# Designing a nanobody against a substrate-binding domain

A histidine sits in a target loop between two leucines and an arginine, offering a ring to pack against and nitrogens for hydrogen bonds. The target is a substrate-binding domain-containing protein from Sandarakinorhabdus limnophila. All structures and binding outcomes here are computed, not measured.

Target: MDAERVIARERLGLVGPPGLLHRPLRFPQDLTNLPVLLPAKGLDIRTGFDQLLDQAGIQPIILAEVDDMAMLRLLARSSDALTLVPPIVVKDELAAGTLVEVFTIPGLTEEFHAITQRRRFPNPLLRELLEG

Starting nanobody: QVQLQESGGGLVQAGGSLRVSCAASGRTSRIRTMAWFRQAPGKEREFLAAMNAAGAASYGDSVRGRFTISRDYAKNSVDLQLDGLRPEDTAVYYCAALEFYDIDIDEEDVAYWGQGTQVTVSS

A model of the two together, with the target as the first chain:
């Protein structure tokens, strides 16, 4: 009974308040000039993002690194920065227009898993995404 | 309602240096980038340098290597250090504020302008 099941596979994007940029983001080059909020190192999505930037020789301006999707959502709502996150995590903010998706990262996805049959969701935002 | 106040202009001999400063006041929370332009008599306004709130900077080609933009967070100001001045640097120097993070900017993107400060470089 220790099988992982993929419940959802979500793309990754960069989201931020409207008006952060006047022109479309040129990925990854423009990230040397922009403040970003990132998932913590060691997560698969962070490793893939880092590889894309390393290949281009790009070092972003990192304001914070967090390992909790609920905290990442809260920071995205309250910070004047771009946040690397699956857009589904901030779907209400995107629908309301208080955040916009600036860029969709090609080839990066986040897999949402049901880790146990008893369904433990330590992150309330992740639980909401999986159940809603 | 953002007000931009330039200071530090004046007369300087060729080869000299000058530091111009720009302080922003009012509803500054929407300012994401501050920049310097200049306009010499009979010429179009020219981009010199920009710095955004994250610390990224850009420079116009004609001044790269001679001018340095910096922020003074304690004074909520942006400064332009003008080194190696030449008579053709004589102009009114304008502070500009923009509401986005892009540092590759055009004059038409500017949200707020200062009144300008005169820099005059003598032979």
């Amino acid at each position: 009974m220790d099988a992982e099941r993929v419940i959802a596979r979500e793309r990754l994007g960069l989201v931020g308040p409207p008006g952060l940029l006047h022109r479309p983001l040129r990925f990854p080059q423009d990230l040397t000039n922009l403040p970003v909020l990132l998932p913590a190192k060691g997560l698969d999505i962070r490793t893939g993002f880092d590889q894309l930037l390393d290949q281009a020789g790009i070092q972003p301006i990192i304001l914070a690194e967090v390992d909790d999707m609920a905290m990442l959502r809260l920071l995205a709502r309250s910070s004047d920065a771009l946040t690397l996150v699956p857009p589904i995590v901030v779907k209400d903010e995107l629908a309301a227009g208080t955040l916009v998706e600036v860029f969709t990262i090609p080839g990066l996805t986040e897999e949402f898993h049901a880790i146990t049959q008893r369904r433990r969701f330590p992150n309330p935002l992740l639980r909401e995404l999986l159940e809603g | 309602q953002v007000q931009l106040q330039e200071s530090g202009g004046g007369l300087v001999q060729a080869g000299g240096s000058l530091r111009v400063s720009c302080a922003a006041s009012g509803r500054t929370s929407r300012i994401r980038t501050m920049a310097w332009f200049r306009q010499a008599p009979g010429k179009e306004r020219e981009f010199l340098a920009a710095m955004n709130a994250a610390g990224a900077a850009s420079y116009g080609d004609s001044v790269r290597g001679r001018f340095t933009i910096s922020r003074d967070y304690a004074k909520n100001s942006v400064d332009l250090q003008l080194d190696g001045l030449r008579p053709e640097d004589t102009a009114v120097y304008y502070c500009a504020a923009l509401e986005f993070y892009d540092i590759d900017i055009d004059e038409e993107d500017v949200a707020y302008w200062g009144q300008g400060t005169q820099v005059t470089v003598s032979s």

Numbering is sequential along each chain. Every change is in the nanobody, whose binding loops are CDR1 (including position 32), CDR2 (52–57) and CDR3 (98–109). Each step alters the parent, the best design so far.

Step 1. Problem: What follows from Ala56 to Gly and Glu99 to Ser?
Solution: The variant is expected to be a stronger binder and becomes the parent. Ala56 packs on target Asn33, whereas glycine only grazes Asn33 and Ile61. Position 99 brushes target Gly19 either way, and binder Asp104 and Asp106 lose their bonds to target Arg23. These contacts do not explain the gain.

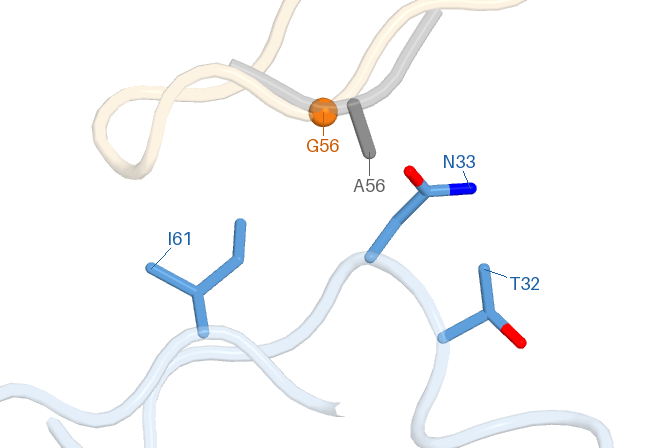
Ala56 to Gly near target Thr32, Asn33 and Ile61, with the old side chain gray, the new orange and the target blue. Only one of the repeated predictions is pictured each time, with dashes for its possible hydrogen bonds; the text follows the consensus of the predictions, so the two can differ.

Step 2. Problem: How do Asn52 to Ser, Tyr101 to Arg and Asp102 to Lys fare?
Solution: Much weaker binding is expected, and no reliable complex emerges. In the parent, Asn52 hydrogen-bonds to target Asn33's backbone, Tyr101 lies against target Leu20, Leu34, Pro35 and Asp80, and Asp102 bonds to target His22. Two positive side chains may suit this partly hydrophobic surface near target Arg23 poorly.

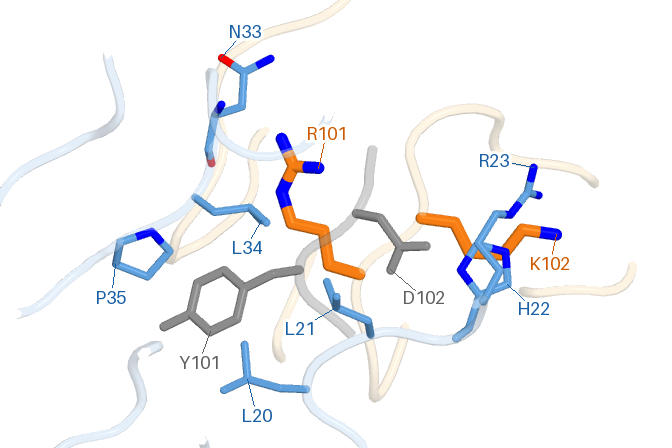
Tyr101 to Arg and Asp102 to Lys, overlaid on the parent's pose, near target Leu20, His22 and Leu34.

Step 3. Problem: What about Arg32 to Phe, Phe100 to Asn and Asp102 to Thr?
Solution: This is expected to be a far weaker binder, with uncertain placement. Phenylalanine cannot reproduce Arg32's salt bridge to target Asp80 or its hydrogen bond to target Gly19's backbone. Asparagine also lacks the ring that Phe100 rests on target Leu21 and His22.

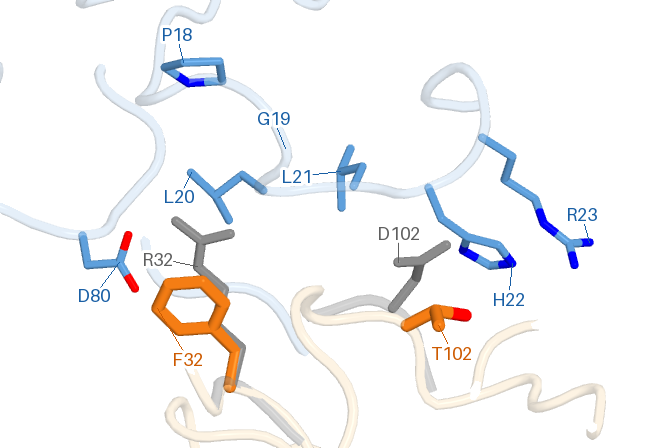
Asp102 to Thr and Arg32 to Phe, overlaid on the parent's pose, near target Gly19, His22 and Asp80.

Step 4. Problem: What happens with Phe100 to Pro and Asp102 to Phe?
Solution: Predicted binding falls sharply, and the pose is unresolved. Both original residues pack on target Leu21 and His22. Proline may distort CDR3, while phenylalanine cannot make aspartate's hydrogen bonds.

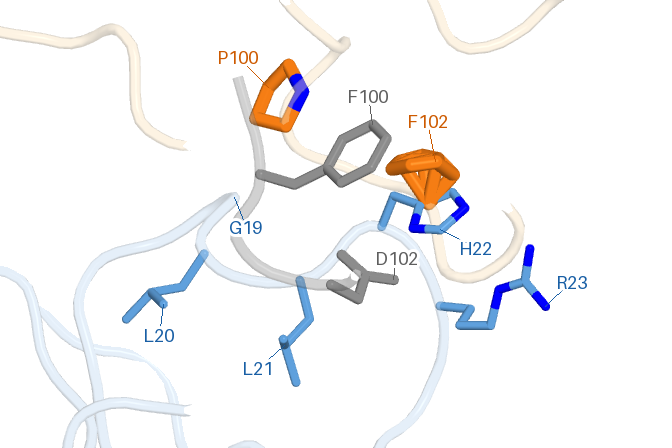
Asp102 to Phe and Phe100 to Pro, overlaid on the parent's pose, near target Leu21 and His22.

Step 5. Problem: Where do Gly55 to Ser, Gly56 to Asn and Asp102 to Glu lead?
Solution: A much weaker binder is expected. Asn56 gains bonds to the backbone of target Thr32 and Asn33, and Glu102 trades a bond to target His22's side chain for one to Arg23's backbone. Binder Ala54 leaves target Pro35, so replacing the flexible glycines may unsettle CDR2.

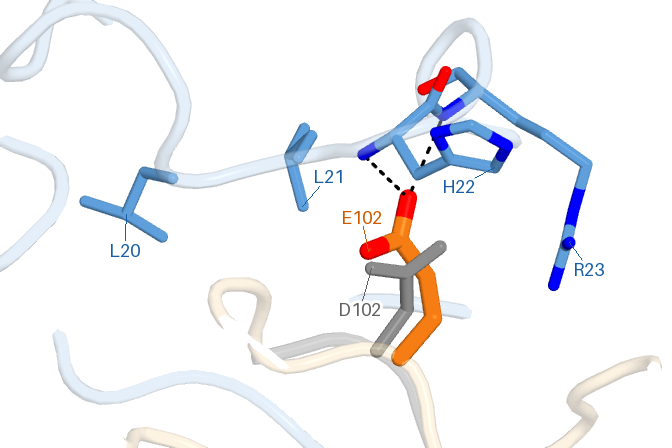
Asp102 to Glu near target Leu21, His22 and Arg23.

Step 6. Problem: What do Gly56 to Ala and Asp102 to Gly do?
Solution: The pair is expected to weaken binding. Ala56 packs on target Asn33 again, but Gly102 merely brushes target His22, and binder Asp109 loses its hydrogen bond there. A looser hold on the histidine may contribute.

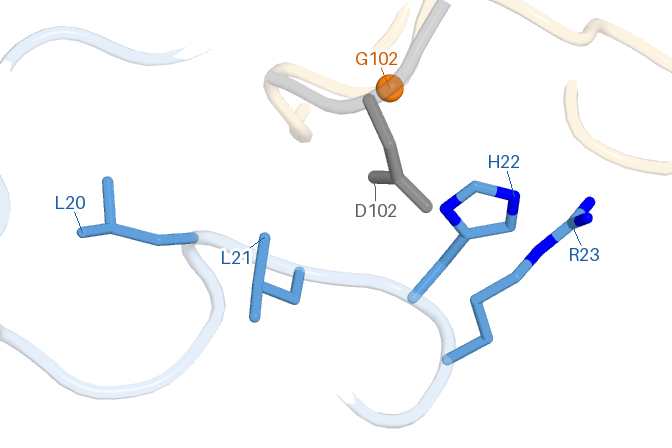
Asp102 to Gly near target Leu21 and His22.

Step 7. Problem: How about Arg32 to Tyr, Phe100 to Tyr and Asp102 to Gly?
Solution: Far weaker binding is predicted, without a dependable pose. Tyrosine has no charge to pair with target Asp80, and glycine has no side chain to offer target His22.

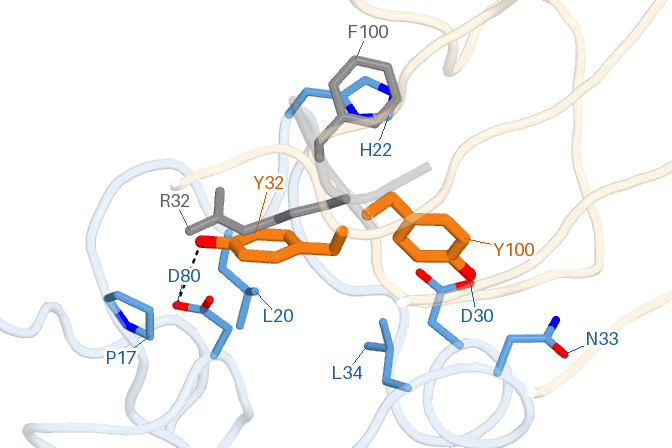
Phe100 to Tyr and Arg32 to Tyr, with target Leu20, His22 and Asp80.

Step 8. Problem: What comes of Phe100 to Glu and Tyr101 to Glu?
Solution: The variant is expected to be a much weaker binder and cannot be placed confidently. Acids replace the rings covering target Leu20, Leu21, Leu34 and Pro35. Burying charge there is probably costly, especially near target Asp80.

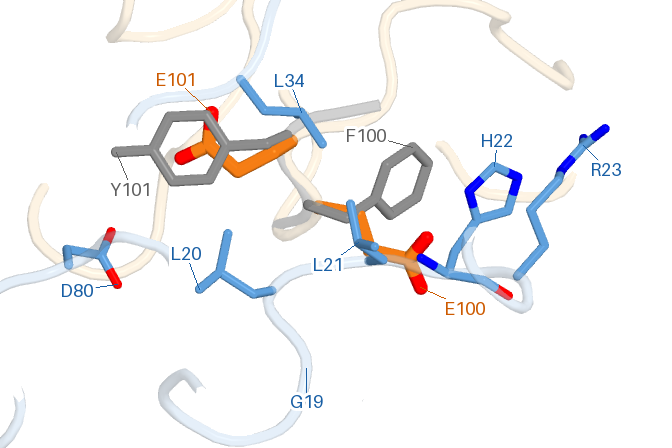
Tyr101 to Glu and Phe100 to Glu, overlaid on the parent's pose, near target Leu20, Leu21 and Asp80.

Step 9. Problem: What is the effect of Ala54 to Leu and Phe100 to Tyr?
Solution: Expected binding drops steeply. Position 54 still packs on target Pro35 and Ile61, and position 100 on target Leu21 and His22. Binder Asp109 loses its bond to His22, but that hardly explains so large a fall.

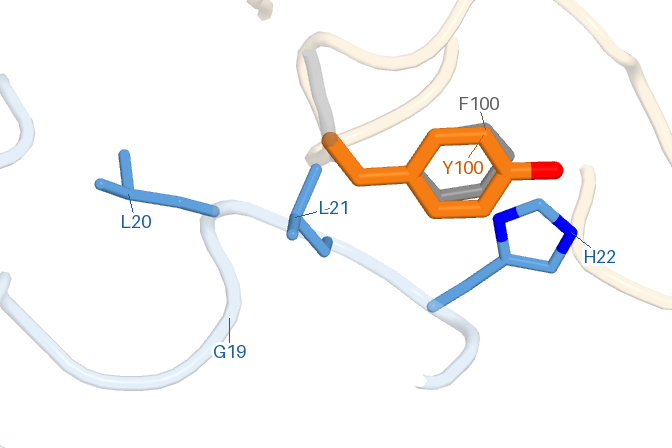
Phe100 to Tyr near target Leu21 and His22.

Step 10. Problem: How do Arg32 to Tyr and Phe100 to Arg compare?
Solution: They give what is expected to be a far weaker binder, with no trustworthy pose. The charge disappears from beside target Asp80 and appears where a ring covers target Leu21, plausibly a mismatch in both places.

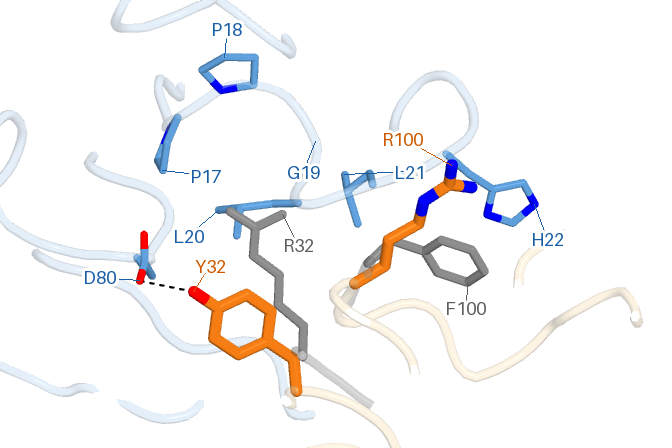
Arg32 to Tyr and Phe100 to Arg, with target Leu21, His22 and Asp80.

Step 11. Problem: What follows from Tyr101 to Leu and Asp109 to Glu?
Solution: A stronger binder is expected, and it becomes the parent. Leu101 keeps the backbone bond to target Leu20 and the packing on Leu20 and Pro35, but gives up Leu34 and Asp80. The longer Glu109 keeps its hydrogen bond to target His22, packs against it and forms a salt bridge with target Arg23. Binder Asp104 and Asp106 also regain Arg23, so charge pairing may offset the lost ring.

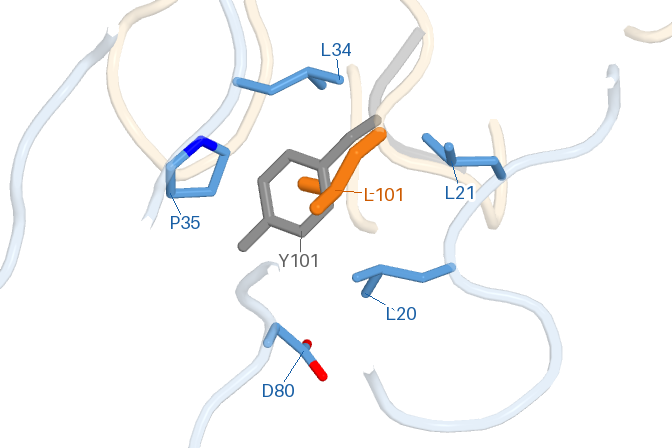
Tyr101 to Leu near target Leu20, Leu34, Pro35 and Asp80.

Step 12. Problem: What happens with Ala54 to Leu and Asp102 to Gln?
Solution: Binding is expected to be much weaker, and the placement is unclear. Leucine may crowd target Pro35 and Ile61, consistent with step 9, although glutamine could also disturb the bonds to target His22.

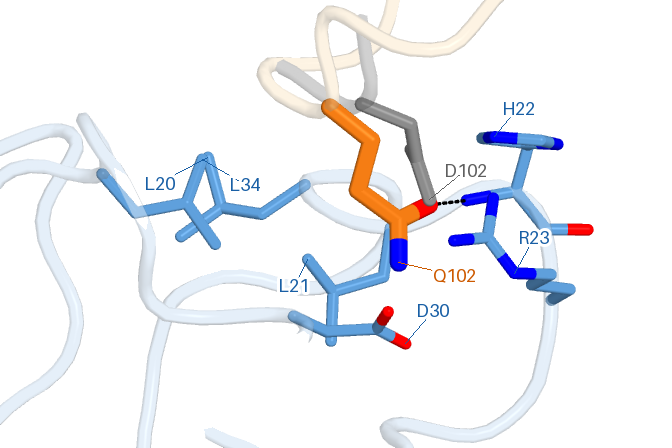
Asp102 to Gln near target Leu21, His22 and Arg23.

Step 13. Problem: What about Leu98 to Phe, Leu101 to Tyr and Asp102 to Val?
Solution: This design is expected to be a stronger binder and takes over as parent. Tyr101 recovers target Leu34, while position 98 makes no lasting target contact either way. Val102 only skims target His22, and binder Asp104 and Asp106 each lose a bond to target Arg23. Binder Ile103 shifts from target Asn33 to Arg23 and Asp30, suggesting that CDR3 settles differently.

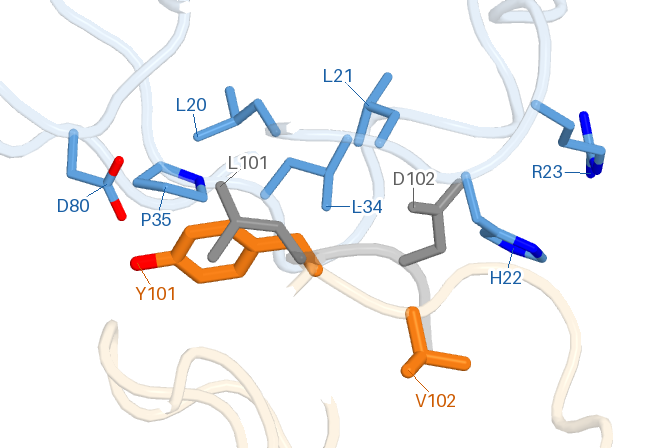
Leu101 to Tyr and Asp102 to Val near target Leu20, His22 and Leu34.

Step 14. Problem: How do Gly55 to His and Val102 to Asn fare?
Solution: A large loss of binding is predicted. Asn102 packs on target Leu21 and bonds to His22's backbone, and binder Tyr101 regains bonds to target Asp80. However, His55 makes no steady contact, binder Ala57 loses its backbone bond to target Asn33, and binder Ile103 slips back to Asn33. Both loops may be displaced.

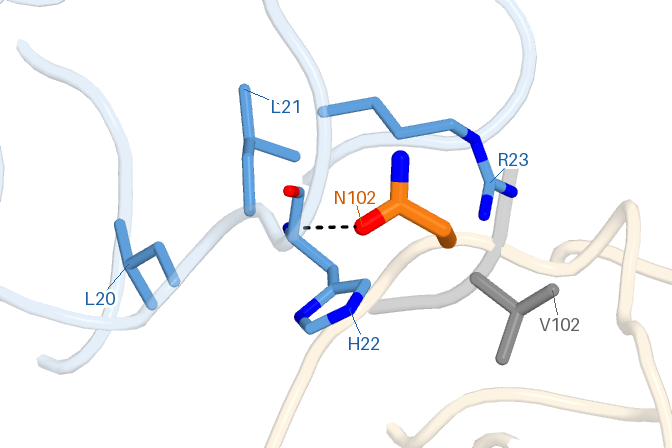
Val102 to Asn near target Leu21 and His22.

Step 15. Problem: What do Phe100 to Leu and Glu109 to Tyr do?
Solution: The result is expected to be a weaker binder. Both new residues pack on target His22, but Leu100 no longer reaches target Leu21, and Tyr109 lacks glutamate's hydrogen bond to the histidine. Either loss could matter.

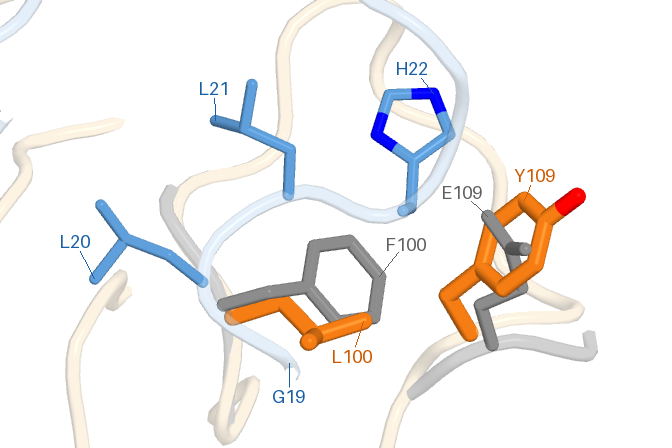
Phe100 to Leu and Glu109 to Tyr near target Leu21 and His22.

Step 16. Problem: Where do Asn52 to His, Ala57 to Leu and Asp104 to Ala lead?
Solution: Much weaker binding is expected. Leu57 keeps its backbone bond to target Asn33, but His52 loses asparagine's bond there. Ala104 gives up a backbone bond to target His22 and a salt bridge with Arg23, so the loss of polar anchors is a plausible cause.

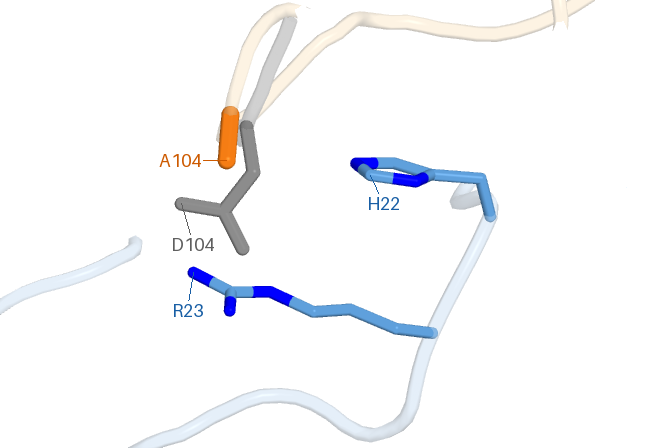
Asp104 to Ala near target His22 and Arg23.

Step 17. Problem: What comes of Asn52 to Val, Gly56 to Thr and Ile103 to Asn?
Solution: The variant is expected to be a far weaker binder, with a doubtful pose. Valine's side chain cannot hydrogen-bond to target Asn33, threonine restricts CDR2, and asparagine offers less hydrophobic surface to target Arg23 and Asp30.

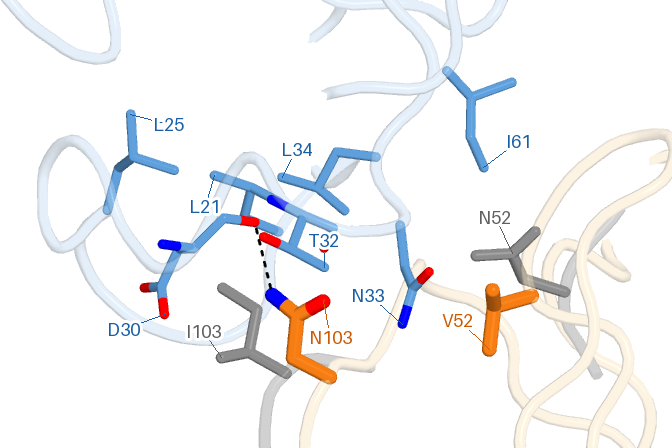
Ile103 to Asn and Asn52 to Val, with target Asp30, Asn33 and Leu34.

The best design comes from step 13 and carries Gly56, Phe98, Ser99, Val102 and Glu109. It is expected to be a far stronger binder than the start, with a confidently modelled interface.

Final nanobody: QVQLQESGGGLVQAGGSLRVSCAASGRTSRIRTMAWFRQAPGKEREFLAAMNAAGGASYGDSVRGRFTISRDYAKNSVDLQLDGLRPEDTAVYYCAAFSFYVIDIDEEEVAYWGQGTQVTVSS

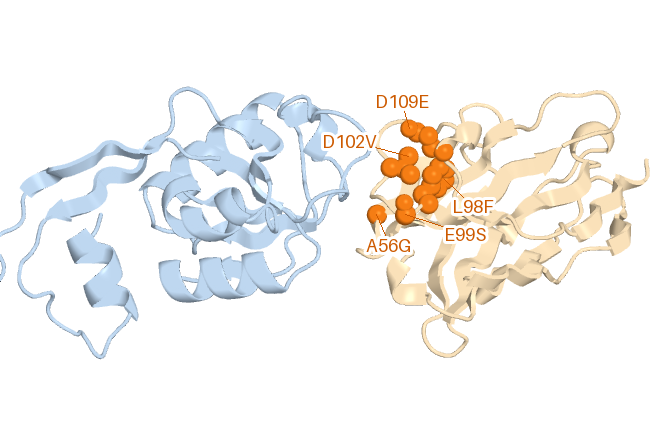
The final complex, with the target pale blue, the nanobody pale orange and side chains that differ from the start as orange spheres.

What does this target want? Since changes always come in groups, each preference is an inference. The predictions favor hydrophobic cover: Phe100 on target Leu21 and His22, Tyr101 (or leucine) on target Leu20 and Pro35, and Ile103 against target Arg23 and Asp30. They also favor polar partners around it: Arg32 for target Asp80, Asp104 for target Arg23, Glu109 for target His22, and Asn52 for target Asn33's backbone. Position 102 can be aspartate or valine, so its side-chain hydrogen bonds appear dispensable.

The predictions favor keeping CDR2 small, with Ala54, Gly55 and Gly56. They argue against charge at 100 or 101, an aromatic ring at 32, and bulk at 54 to 56, even where a larger side chain adds contacts.